The target was a CcdB family protein from Phenylobacterium.

Target sequence: MRQFDVLQNPNSATRQYSPFVVVLQSHHLDPLDTIFLAPLVIDAQRQMSSLDISIEFEGRHLVLAIAEAAGVPRQGLGRALGSVVEHEEEIRRAFDPLMTGF

Starting minibinder sequence: MKSKKEIAKEIKELHEKVFEEFVAKGGKTFDEHNKEMMKAIRKKYGLDEKNEKDRKKAKKYYYIFLYFLINGLDDLQ

Co-folded model of the target and the binder:
């Protein structure tokens, strides 16, 4: 499991709204019992925030909702279905307003 | 004034405690976890949920933690 891997959403109750999740936690961090993920959501009418990234995955238009990132147990997570590492720079730049000039 | 790195370390430590309690209560969803984290951050920093500036500050602290989490908080880079 690597940073920016795309997994099936392990929560079946929300899978119809968020079919996938993305690993955000850097693999440079110490191992934890949890791993931080952000949902890839279906939302054609979503009002985009500065921490939302438009992602196309498997022919679907999705939104990576970084502000909704949360820790989940590592157990029960599936295998990587793909990666959004091509969006790495965009994901990191989403934090620029927060991290600059405060 | 605390640096962003210091804030991120405090939130990481806080998350470890919050996560233990969250799992013990049977918590399962992203939304539930986020709500518990915001509550814990407000409590730790004396922030008022009914005050808009305080709600934004709690979110800002969580987002600072997410930044360091994404970029490897514990590593000397």
């Amino acid at each position: 499991m690597r940073q920016f891997d795309v997994l099936q959403n392990p929560n079946s109750a929300t899978r119809q709204y968020s079919p996938f999740v993305v690993v955000l936690q850097s693999h440079h961090l110490d191992p934890l019992d949890t791993i931080f993920l952000a949902p890839l959501v279906i939302d054609a009418q979503r009002q985009m925030s500065s921490l939302d990234i438009s992602i196309e995955f498997e022919g679907r238009h999705l939104v990576l909702a970084i502000a909704e990132a949360a820790g989940v147990p590592r157990q029960g997570l599936g295998r990587a279905l793909g990666s959004v590492v091509e969006h790495e720079e965009e994901i990191r730049r989403a934090f620029d307003p927060l991290m600059t000039g405060f | 004034m605390k640096s962003k790195k210091e804030i991120a370390k405090e939130i990481k430590e806080l998350h470890e405690k919050v996560f233990e309690e969250f799992v013990a209560k049977g918590g399962k969803t992203f939304d539930e976890h986020n709500k518990e984290m915001m509550k814990a951050i407000r409590k730790k920093y004396g922030l008022d949920e009914k005050n808009e500036k305080d709600r934004k500050k709690a979110k800002k602290y969580y987002y600072i933690f997410l930044y360091f989490l994404i970029n490897g908080l514990d590593d000397l880079q």

Binding was never measured, so every structure and outcome described here is a computed prediction.

The first variant, F30R+I70Y, came out far behind the starting design in the prediction. Binder F30, on helix 2, had rested against target V21, L37, A38, P39 and A70, while I70, on helix 3, lay against target L24 and F95. The variant could not be placed reliably on the target. A charge in the first nonpolar patch or a bulky ring in the second could have been responsible.

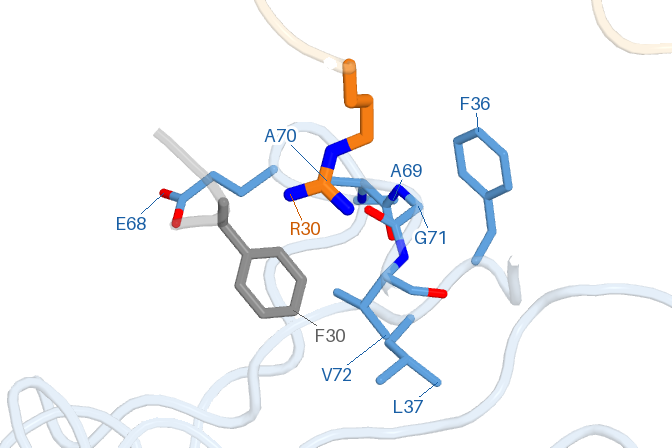
F30R, with the variant laid onto the earlier pose near target L37, A70 and V72, showing the old side chain in gray, the new one in orange and target residues in blue. Only one of the repeated predictions is pictured each time, with dashes for its possible hydrogen bonds; a bond that most other predictions lack is treated as absent in the text.

L66N was expected to be a much weaker binder than the starting design. The leucine, on binder helix 3, had sat among target F36, A69 and F95, and no dependable binding mode emerged with asparagine. A polar amide was probably a poor match for those hydrophobic neighbors.

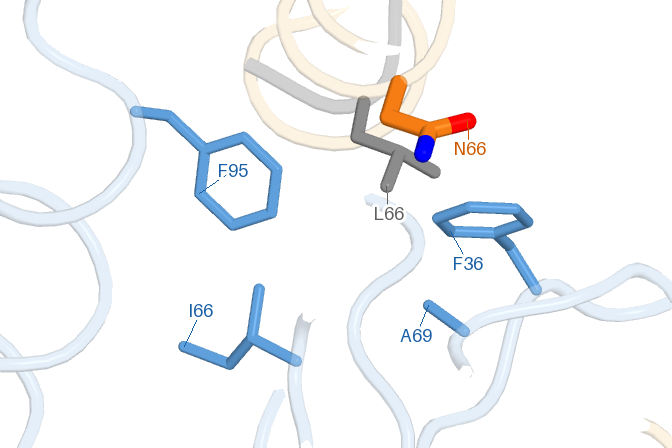
L66N among target F36, I66, A69 and F95.

With I70Q, the design fell behind the start in the prediction. Binder I70 had hydrogen-bonded through its backbone to target Q3 and R92, with its side chain against L24 and F95. The variant's placement was uncertain, but glutamine offers the same backbone groups, which suggested that the nonpolar side chain mattered.

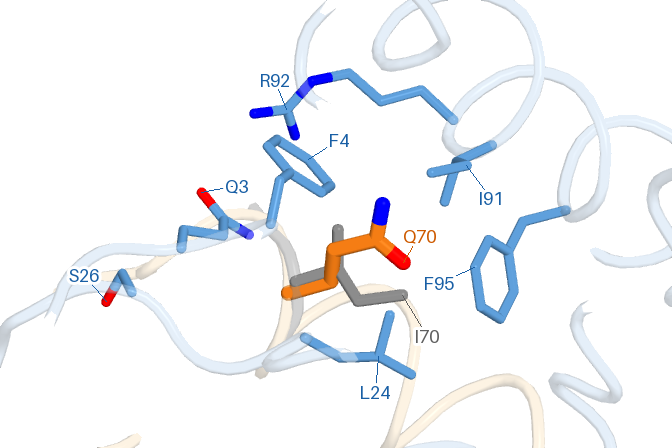
I70Q with target Q3, L24, R92 and F95.

N34K came out ahead of the start in the prediction and became the current lead. On binder helix 2, asparagine had hydrogen-bonded to the backbone of target E68 and A69. Lysine bonded to the backbone of target A67 instead and formed a salt bridge with E68. That charge pairing plausibly drove the gain, although other contacts shifted too, including a new hydrogen bond from binder H33 to the backbone of target G71.

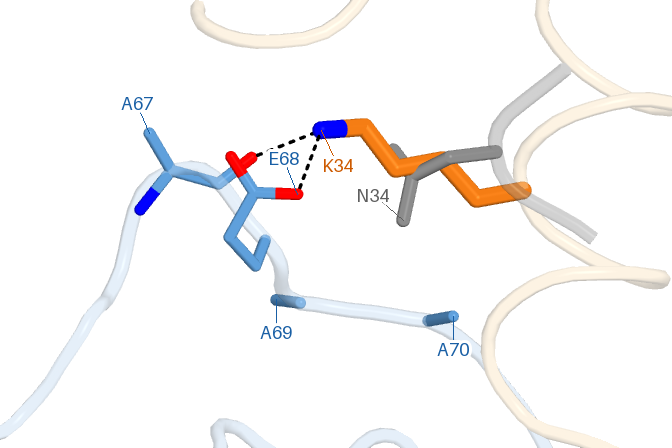
N34K beside target A67, E68 and A69.

Adding T29E left the prediction about level with the current lead, and the variant was set aside. The threonine, in a binder loop, had only grazed target N11, whereas glutamate lay against it and made a hydrogen bond. Losses elsewhere, such as the contact of binder F30 with target L37, may have offset any benefit.

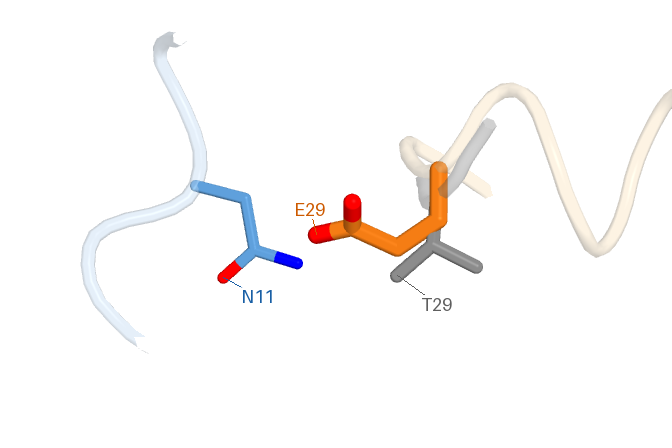
T29E next to target N11.

The H33F variant was expected to be a weaker binder than the current lead. Both rings met target F36 and G71 from binder helix 2, but only histidine could hydrogen-bond to the G71 backbone. Losing that bond was the likeliest cost.

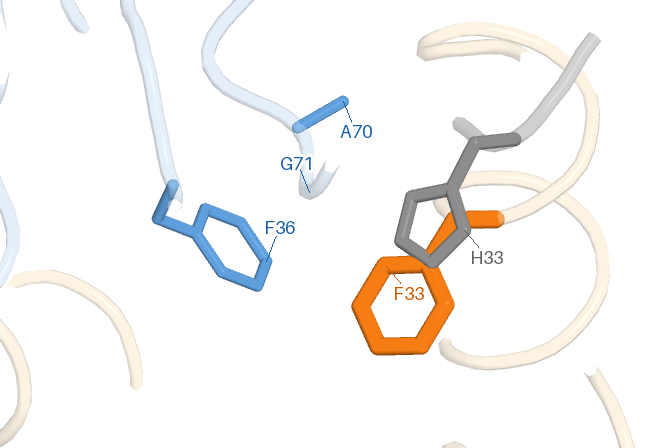
H33F facing target F36, A70 and G71.

T29E+K35E made no appreciable difference to the prediction, so the current lead stood. This time binder position 29 only brushed target N11 with either side chain. Position 35, on binder helix 2, had no lasting contact with the target before or after, which may be why its charge could be reversed.

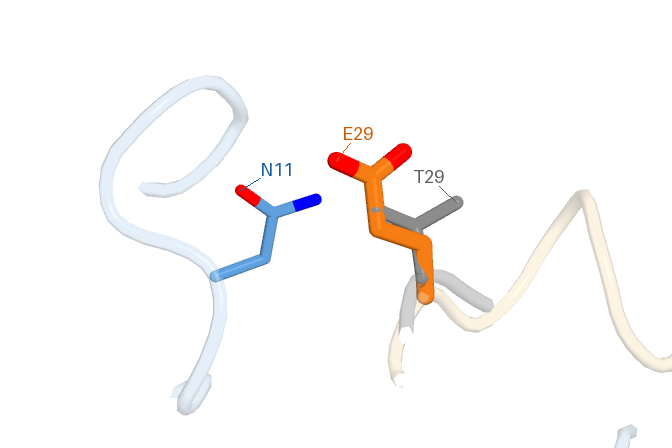
The T29E substitution of T29E+K35E, near target N11.

For L66R, the prediction put the variant far behind the current lead. The leucine's seat among target F36, A69 and F95 gave way to a complex with no trustworthy arrangement. Together with the asparagine result, this pointed to a hydrophobic site that accepts polar or charged groups poorly.

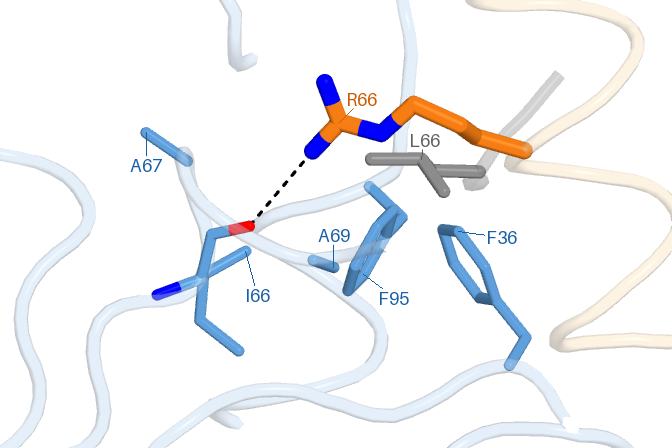
L66R surrounded by target F36, I66, A69 and F95.

K60H was predicted to bind about as well as the current lead and was not kept. Lysine, on binder helix 3, had only skimmed target L98. Histidine made fuller contact with that leucine, but this apparently added little.

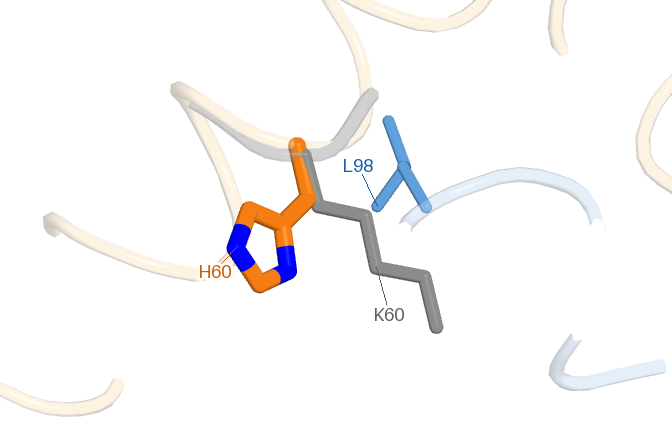
K60H alongside target L98.

T29E+F30L was expected to be a stronger binder, and both substitutions joined N34K in the current lead. Binder E29 settled against target N11 and hydrogen-bonded to it. Binder L30 kept the phenylalanine's contacts with target L37, A70 and V72 but gave up A38 and P39. Since T29E alone had been neutral, the gain seemed to need the leucine, either by itself or in concert with E29. A smaller nonpolar side chain may have fitted more easily, though the contacts did not show why.

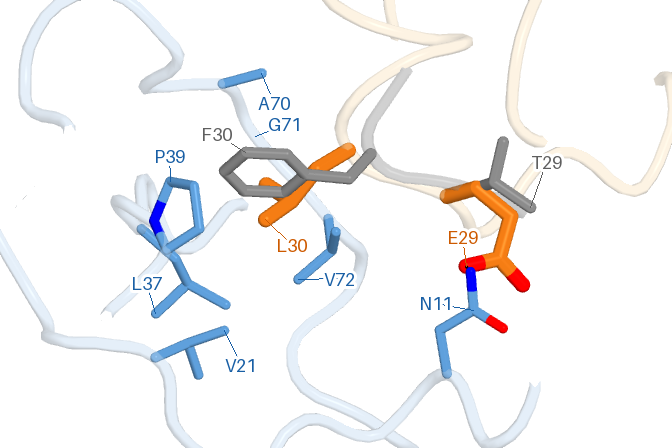
T29E+F30L with target N11, L37, P39, A70 and V72.

F19H finished roughly even with the current lead in the prediction and was not carried forward. On binder helix 1, phenylalanine had covered target L32, T34, V72 and P73. Histidine retained only T34 but added a hydrogen bond to it, perhaps making up for the lost nonpolar contact.

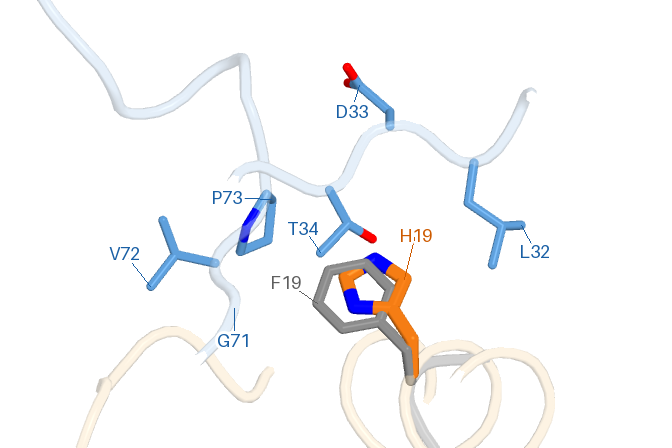
F19H near target L32, T34, V72 and P73.

The prediction placed H33Q ahead, and it was adopted into the current lead. Glutamine preserved the hydrogen bond to the backbone of target G71 and the contacts with A70 and G71, while letting go of F36. Elsewhere, binder F19 reached target G71 and binder I64 reached target L98. Read alongside H33F, this suggested that position 33 needed a hydrogen-bonding group more than a ring, and that a flexible amide supplied it more comfortably.

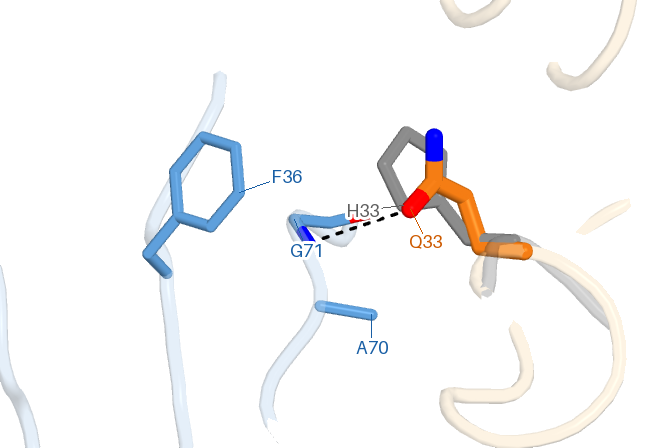
H33Q beside target F36, A70 and G71.

G27A was expected to give a weaker binder than the current lead. The glycine, in a binder loop, had made only glancing contact with target P73, and alanine made none that persisted. Binder F19, Y63 and I70 lost touch with target G71, F95 and I66, respectively. Local contacts explained little, but glycine permits backbone angles that alanine disfavors, and the loop may have relied on them.

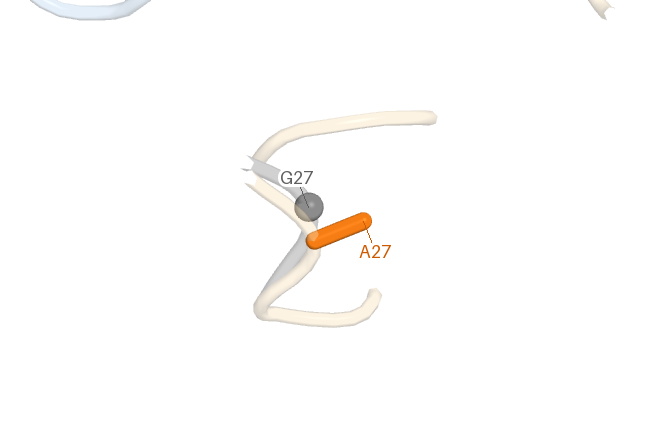
G27A in the binder, with no target residue close enough to be drawn.

H15V landed far behind the current lead in the prediction. Histidine, on binder helix 1, had bridged target T34 and F36, whereas valine reached only F36. Binder E29, L30 and Y63 also lost their packing against target N11, L37 and F95, respectively. The short, branched side chain probably filled the site poorly and changed how the binder sat.

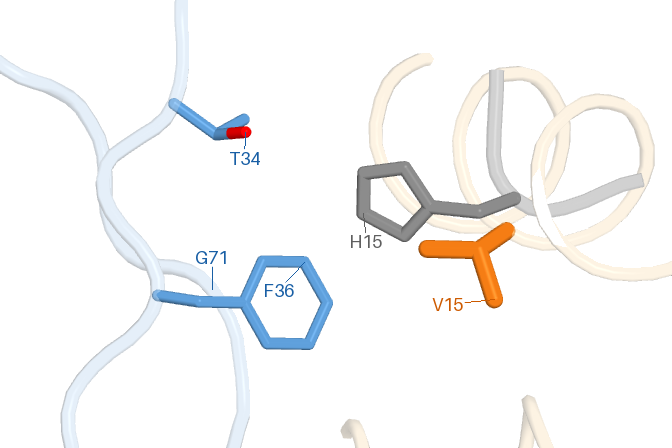
H15V opposite target T34, F36 and G71.

The H15E variant was expected to be a far weaker binder than the current lead. Glutamate held on to neither target T34 nor F36, and the hydrogen bond from binder Q33 to target G71 disappeared. A carboxylate was presumably a poor replacement for a ring beside the aromatic F36.

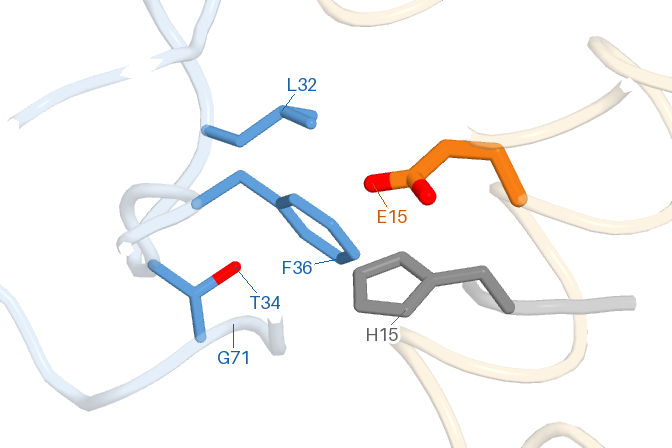
H15E with target L32, T34, F36 and G71.

H15M+Y63K came out a long way behind the current lead in the prediction. Like valine, methionine at binder position 15 touched target F36 but missed T34. On binder helix 3, Y63 had spanned target L51, A67 and F95, of which lysine kept only L51. Binder I70 and N71 also lost interactions with target R92. Either substitution could have done the damage, and their shares could not be separated.

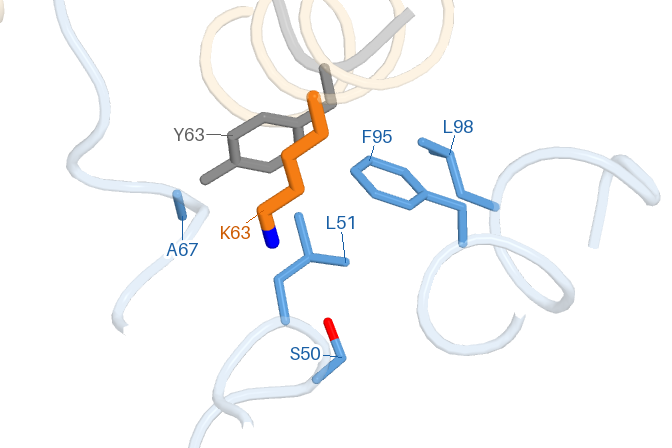
The Y63K substitution of H15M+Y63K, near target L51, A67 and F95.

The best design overall was the starting sequence with T29E+F30L+H33Q+N34K. It was expected to be a much stronger binder than the start, and its interface was modelled with confidence.

Final sequence: MKSKKEIAKEIKELHEKVFEEFVAKGGKELDEQKKEMMKAIRKKYGLDEKNEKDRKKAKKYYYIFLYFLINGLDDLQ

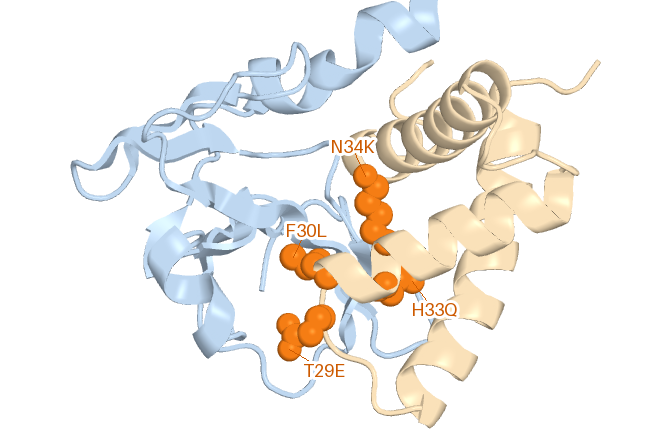
The whole final complex, with the target in pale blue, the binder in pale orange and the side chains that differ from the start as orange spheres.

The predictions favored a binder that laid a hydrophobic face of helix 3 across target F36, F95, L98 and M99. Binder L66 and I70 were best left nonpolar, and Y63 spread its ring over target L51, A67 and F95, though it was never changed alone. Binder F65, Y67, F68 and L69 contributed to this face but went untested. On helix 1, histidine was preferred at position 15, as the only residue tried that met both target T34 and F36, while position 19 accepted phenylalanine or histidine.

On binder helix 2, the favored residues were lysine at 34 to pair with target E68, glutamine at 33 to bond with the backbone of target G71, and leucine at 30, accompanied by loop residue E29, to cover target L37, A70 and V72. Extra contact with target N11 or L98 brought no predicted gain on its own. The predictions argued against polar or charged side chains at binder position 66, a polar one at 70, a ring unable to hydrogen-bond at 33, and replacing H15 or the loop glycine G27.